User: The target is a DUF3830 family protein, with this sequence: MSTTPKRIFLEFEGGPRAEATLLLDAAPKTAEAIWSALESPVSDDVMHAMYAGPEIMFGLPQSAQTFDPTALPAENQQVIPAAGDLVWFFQPKELMAGLDFELWEVGIFYGKGGRIFGPLGWTPCTIWASITSGLEEFAAACQETRTIGLKKLTIGRIE

The starting design is a 75-residue minibinder: MSPFEQALEILSEKLSRKKMKLAIASARNTKDEQLKYDYIKEAFDYFEKNASKSDKADLEKLRELLEKIRDYLNQ

Predicted starting complex, target first:
């Protein structure tokens, strides 16, 4: 059991920045896998969810696809996340008909009323981290992506 | 072909960004017609923002199709 907390930053280009704490007790394998994948900071142009509510979707880039997501166990799974929760979502090719690539997603729920729900229905996901500072300004920026479209977010370790 | 399918066919030929391919696939796999429209609208807004002059005809056709879908959804 880890005695040292592991924390990450979530930063929009130009700000704001939030910080999340990994849930190492509740989701140890998922949290450690993603922590290891974040050896260097990663970026993605996040897209706002259409039906899940207050969620932005961050695609883990190829450089951080360093673990076997099918080997991760179900840990701390929910379908109703809390504000600030980070979920892990993996989807193999063609599970959604016509999508010829894998989804390696960090879902970031930034407000109340979120549900882990999409085109294929309810999808329980591991909650592996939670935002512990900066949520208010971060949530406002997430909400803006509903109207301005894709926005660059960087995720990295706080060492 | 329905206006939904016509719009999705144009968008799938014009957009190569992975996030937009996801939106298009999501629209195709979603049975809720309002949600299907919302995914199509997301892809259209991206296309409109990034379009060149050569895309004018496709943009006009897409606007027409989106209008037909909205009219249908309001019945």
């Amino acid at each position: 059991m880890s005695t040292t907390p592991k924390r990450i930053f979530l930063e929009f280009e130009g700000g704001p920045r939030a910080e999340a704490t990994l849930l190492l007790d509740a989701a140890p394998k998922t949290a450690e896998a993603i922590w290891s994948a974040l050896e260097s900071p990663v970026s993605d142009d996040v897209m706002h969810a259409m039906y899940a509510g207050p969620e932005i979707m961050f695609g883990l880039p190829q450089s951080a696809q360093t673990f076997d997501p099918t080997a991760l166990p179900a840990e701390n799974q929910q379908v109703i996340p809390a504000a600030g929760d980070l979920v892990w979502f993996f989807q193999p090719k063609e599970l959604m008909a016509g999508l010829d690539f894998e989804l390696w997603e960090v879902g970031i729920f930034y407000g109340k009323g979120g549900r882990i729900f999409g085109p294929l229905g309810w999808t329980p996901c591991t909650i592996w981290a939670s935002i512990t500072s900066g949520l208010e300004e971060f949530a406002a920026a997430c909400q803006e992506t509903r109207t301005i479209g894709l926005k660059k977010l960087t995720i990295g370790r706080i060492e | 072909m329905s206006p939904f399918e016509q719009a999705l066919e144009i968008l799938s030929e014009k957009l190569s960004r992975k996030k937009m391919k996801l939106a298009i696939a999501s629209a195709r796999n979603t049975k809720d017609e309002q949600l299907k429209y919302d995914y199509i609208k997301e892809a259209f807004d991206y296309f409109e923002k990034n379009a060149s002059k050569s895309d004018k005809a496709d943009l006009e056709k897409l606007r027409e199709l989106l209008e037909k879908i909205r009219d249908y959804l309001n019945q």

How does it sit on the target?

Reply: Mainly through its second and third helices. On helix 2, Lys18 and Lys21 lie against target Phe101, while Leu22, Ala25 and Asn29 cover a hydrophobic patch around target Met96. Binder Arg17 and Lys19 form salt bridges with target Asp45 and Asp44. Helix 3 meets target Met50, Tyr51, Pro119 and Leu150.

All structures and outcomes here are computed, not measured, with effects judged by comparing predicted interfaces. Each substitution is made on the parent, the best design so far.

User: What does L35Y do on helix 3?

Reply: Predicted affinity rises, and this design becomes the parent. Leu35 touches target Tyr51, whereas Tyr35 also reaches Met50, so a ring may suit this surface better. Binder Asp38 also meets target Met50, and binder Lys19 gains a hydrogen bond to the target's Met57 backbone.

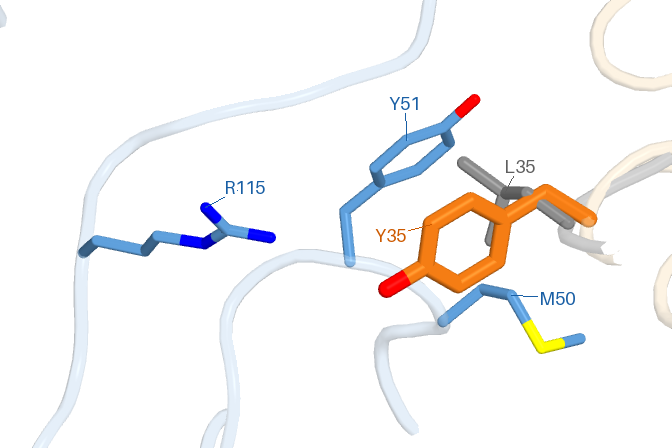
L35Y, with the old side chain gray, the new one orange, and target Met50, Tyr51 and Arg115 blue. These views use one predicted model apiece and draw its polar contacts as dashes; the text follows the consensus of the predictions, so the two can differ.

User: And Y46F, further along that helix?

Reply: It ranks about the same, so the parent stays. Tyr46 rests against target Leu150, which Phe46 only grazes, suggesting that neither the hydroxyl nor this contact matters much.

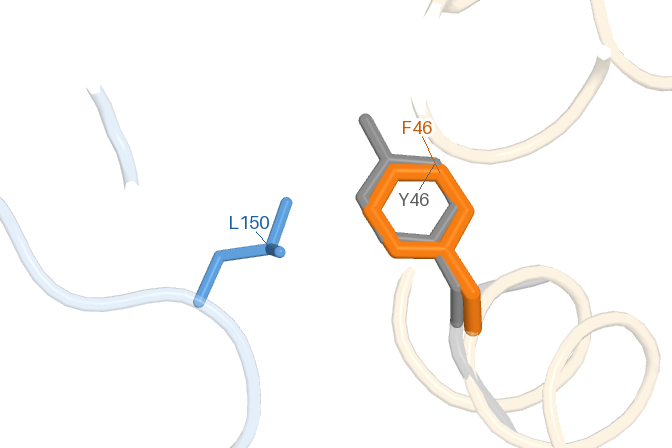
Y46F beside target Leu150.

User: What about K18I, at the start of helix 2?

Reply: The design ranks far worse. Lys18 lies along target Phe101, but with isoleucine the binder cannot be placed reliably, so there are no new contacts to explain the drop.

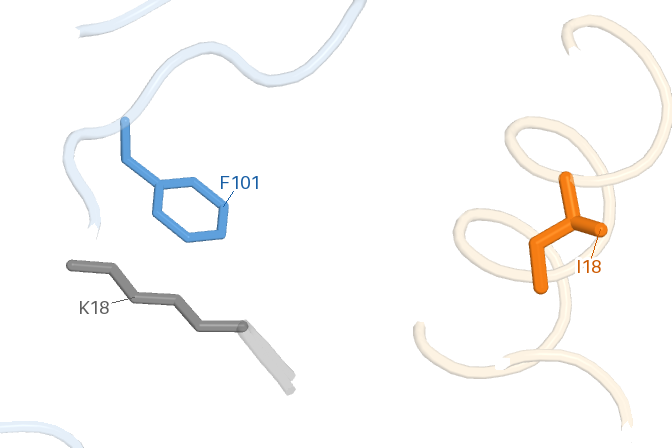
K18I laid onto the parent's pose, beside target Phe101.

User: How does N29M fare, at that helix's other end?

Reply: Predicted affinity falls. Met29 keeps target Met96 and reaches Pro119 and Leu120, but gives up the hydrogen bond from Asn29 to the target's Ala97 backbone. Binder Tyr39 also loses target Pro119. The added hydrophobic contact apparently fails to cover these losses.

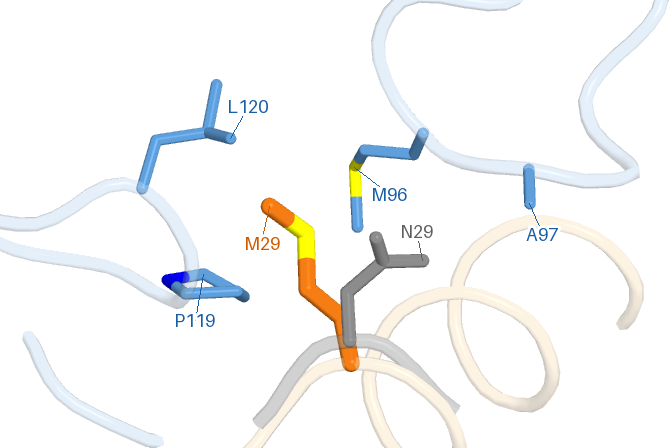
N29M with target Met96, Ala97, Pro119 and Leu120.

User: What happens with E42L on helix 3?

Reply: The ranking hardly moves, and the parent keeps Glu42. Leucine retains the contact with target Met50 and adds Met47, but extra nonpolar contact alone seems to bring little here.

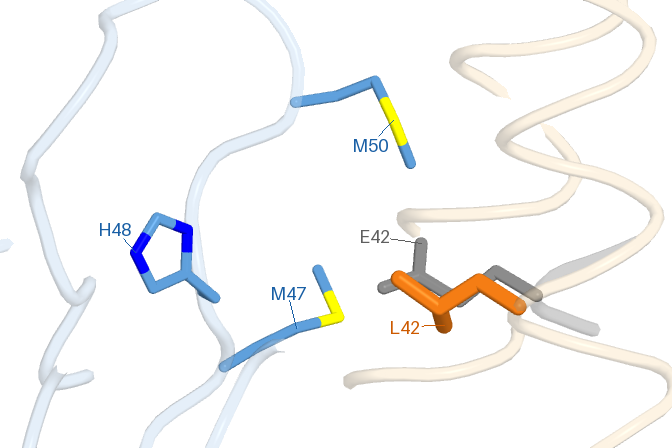
E42L with target Met47, His48 and Met50.

User: And S26T, within helix 2?

Reply: This one ranks worse. Ser26 only brushes target Met96 and Pro119. Threonine's extra methyl group comes with closer contact to that proline, while binder Tyr39 loses it, so the two side chains may compete for space.

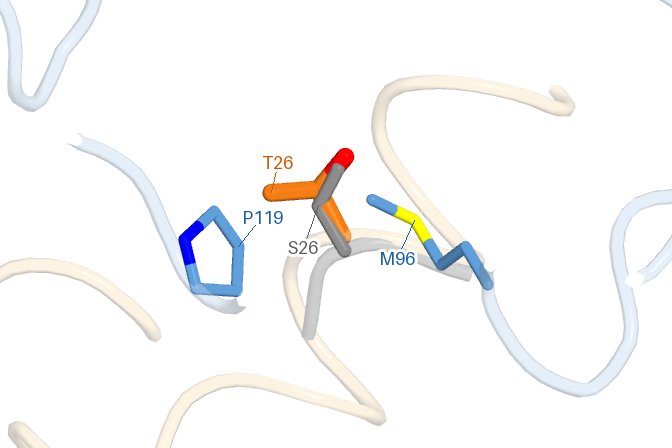
S26T near target Met96 and Pro119.

User: What does L22F do, one turn earlier?

Reply: Predicted affinity holds level, so Leu22 stays. In the parent it contacts target Leu103, and phenylalanine adds target Met47 and Met57. There appears to be room for a larger hydrophobic group, but no reward.

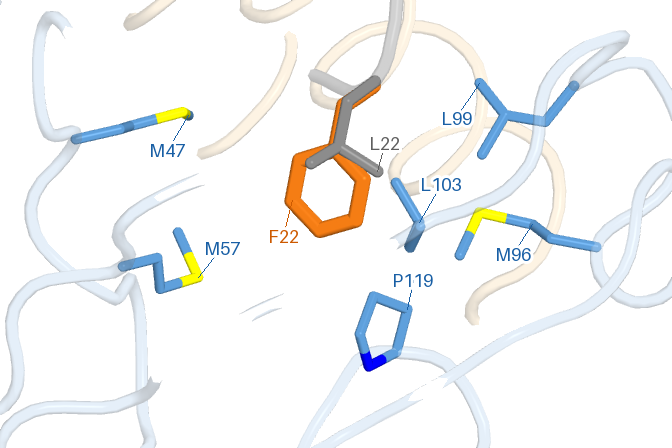
L22F among target Met47, Met57, Met96, Leu99, Leu103 and Pro119.

User: How about T30I, in the loop between these helices?

Reply: Predicted affinity falls steeply. Thr30 hydrogen-bonds to target Tyr51, whereas isoleucine has no hydroxyl and presses against target Tyr51 and Pro119. Binder Tyr35 and Asp38 both lose target Met50. Either the missing bond or the added bulk could be responsible.

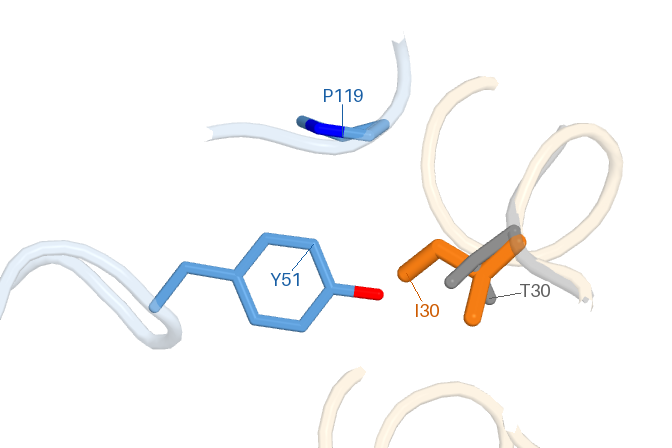
T30I with target Tyr51 and Pro119.

User: Back on helix 2, what about S26F?

Reply: It ranks worse than the parent. The ring engages target Met57, Met96 and Pro119, where serine makes little contact. As with threonine, binder Tyr39 loses target Pro119, which supports the idea that position 26 should stay small.

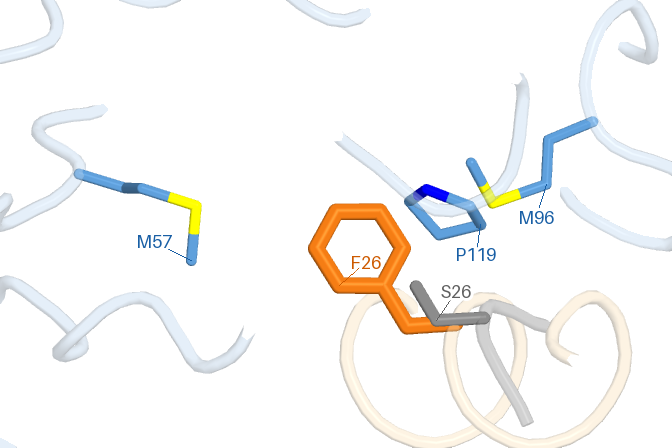
S26F with target Met57, Met96 and Pro119.

User: And its neighbour, with A25K?

Reply: That design ranks far worse. Ala25 nestles against target Met96 and Leu99, and the lysine variant yields no trustworthy pose. A long, charged side chain plausibly cannot fit this hydrophobic spot.

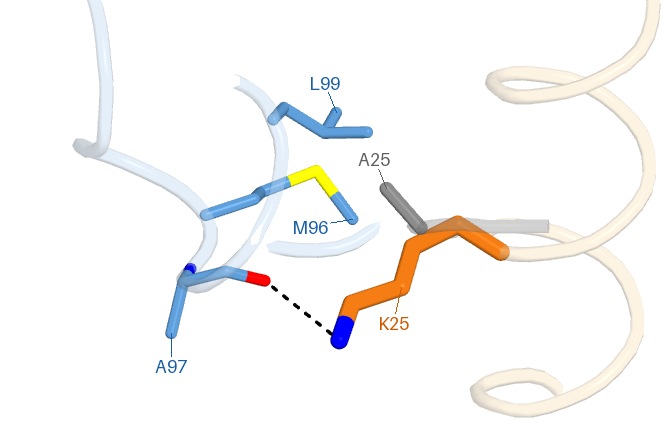
A25K with target Met96, Ala97 and Leu99.

User: What does K18Y do?

Reply: Predicted affinity falls. Tyr18 lies against target Phe101 just as Lys18 does, so the contacts do not explain the result. Since isoleucine also fares badly, lysine's charge or flexibility may matter.

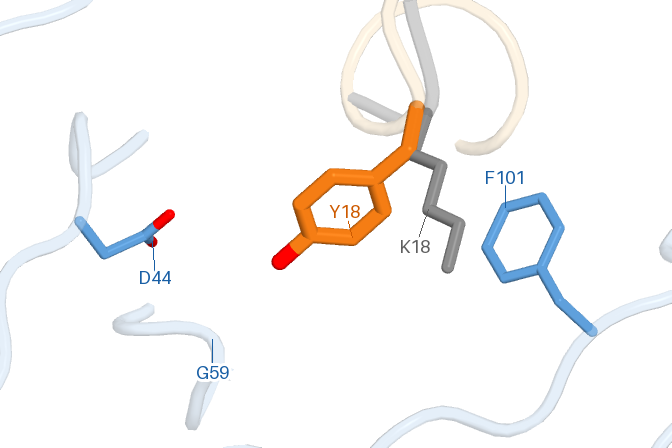
K18Y with target Asp44, Gly59 and Phe101.

User: What about T30S in the loop?

Reply: The ranking is essentially unchanged, and Thr30 stays. Serine loses the hydrogen bond to target Tyr51 and only skims Pro119. That bond therefore looks dispensable, which points to nonpolar bulk as the likelier problem with isoleucine.

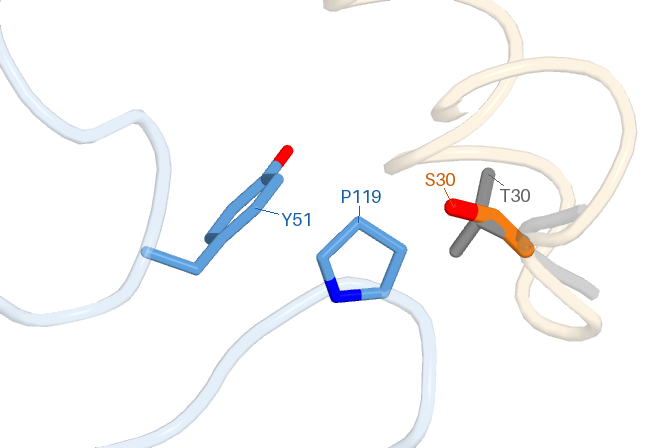
T30S near target Tyr51 and Pro119.

User: How does Y35H compare?

Reply: It ranks level with the parent, which keeps Tyr35. Histidine holds on to target Tyr51 but not Met50, and binder Asp38 replaces Thr30 in hydrogen-bonding to that tyrosine. A flat ring with a polar group may be what suits position 35.

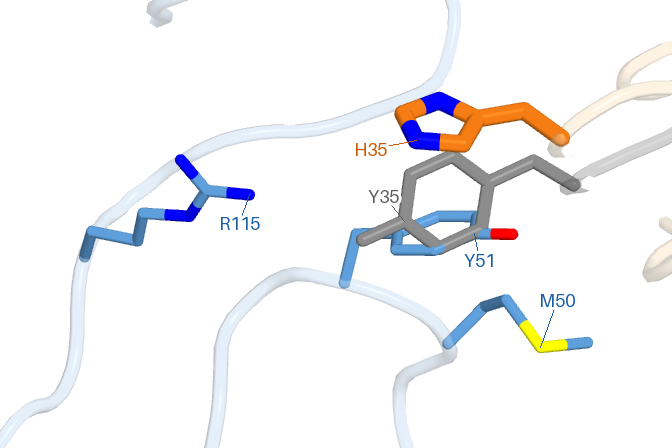
Y35H with target Met50, Tyr51 and Arg115.

User: And A25L on helix 2?

Reply: There is a large fall in predicted affinity. Leucine keeps target Leu99 but trades Met96 for Gly98, while binder Lys21 gains a salt bridge to target Asp100, hinting at a shifted fit. With leucine and lysine both costly, size is probably the limit here.

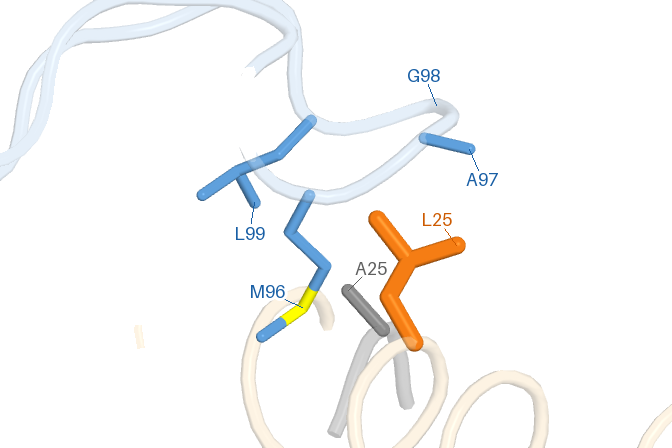
A25L with target Met96, Ala97, Gly98 and Leu99.

User: What happens with Y39I, in the middle of helix 3?

Reply: It ranks far worse. Tyr39 spans target Met50, Tyr51 and Pro119, while the shorter, branched isoleucine reaches only Met50. Aromatic rings stack well against proline, and losing that contact echoes the poorer designs at binder positions 26 and 29.

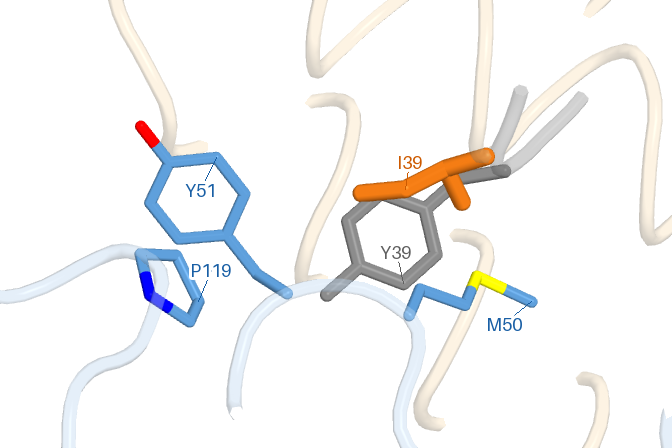
Y39I with target Met50, Tyr51 and Pro119.

User: And R17M, in the loop before helix 2?

Reply: Predicted affinity barely changes, so Arg17 remains. Methionine gives up the salt bridge with target Asp45 and leans on target Leu150 instead. Either the bridge contributes little or the new contacts offset its loss.

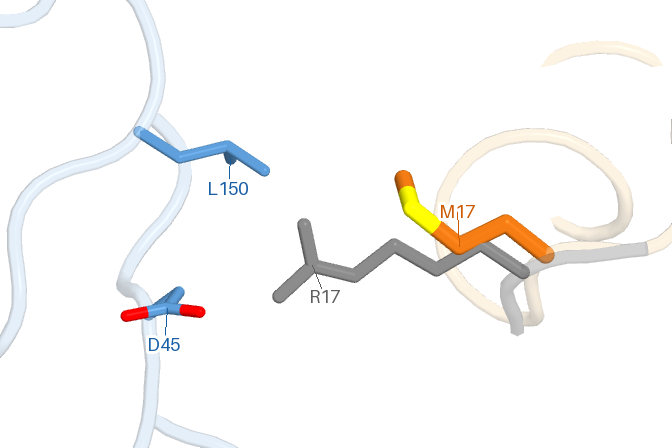
R17M with target Asp45 and Leu150.

User: What does E42Q do on helix 3?

Reply: The design ranks better and becomes the parent. Glutamine keeps target Met50, adds Met47 and hydrogen-bonds to the target's His48 backbone. Its amide can donate a hydrogen bond, which charged glutamate cannot. Leucine reaches target Met47 without benefit, so the backbone bond is the likelier cause. Binder Tyr35 also bonds to target Arg115, though that occurs in designs with unchanged rankings too.

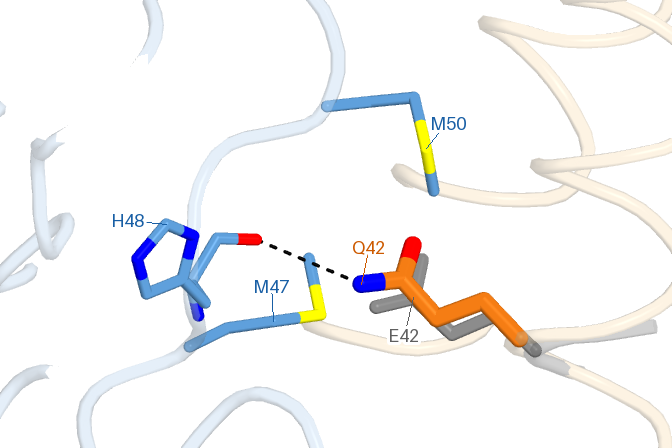
E42Q with target Met47, His48 and Met50.

User: Which design is best overall?

Reply: The one carrying L35Y and E42Q, which ranks far better than the start and has a confidently predicted interface. Its sequence is: MSPFEQALEILSEKLSRKKMKLAIASARNTKDEQYKYDYIKQAFDYFEKNASKSDKADLEKLRELLEKIRDYLNQ

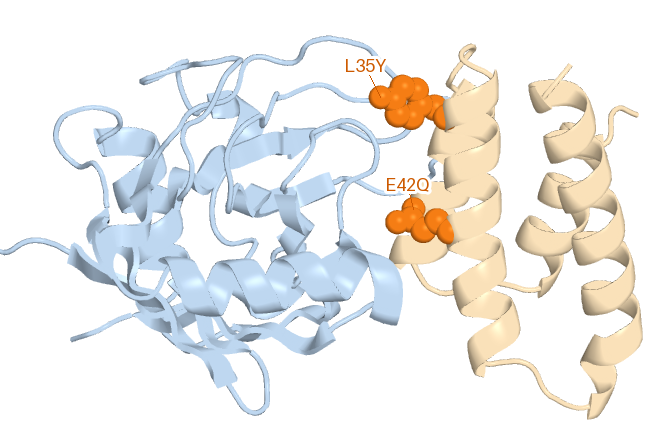
The final complex, with the target pale blue, the binder pale orange, and the L35Y and E42Q side chains as orange spheres.

User: So what does this target want from a binder?

Reply: On helix 3, the predictions favor rings at binder positions 35 and 39 over target Met50 and Tyr51, with Tyr39 also reaching target Pro119. At position 42 they favor an amide that can bond to the target's His48 backbone.

On helix 2, they favor Lys18 beside target Phe101, a hydrophobic residue at 22, a tiny Ala25 against target Met96 and Leu99, and Asn29 bonded to the target's Ala97 backbone. Binder Lys19 pairs with target Asp44, though no substitution tests it.

Binder positions 17 and 46 tolerate the changes tried. The things to avoid are added bulk at 25, 26 or 30, and hydrophobic contact gained at the cost of separating binder Tyr39 from target Pro119.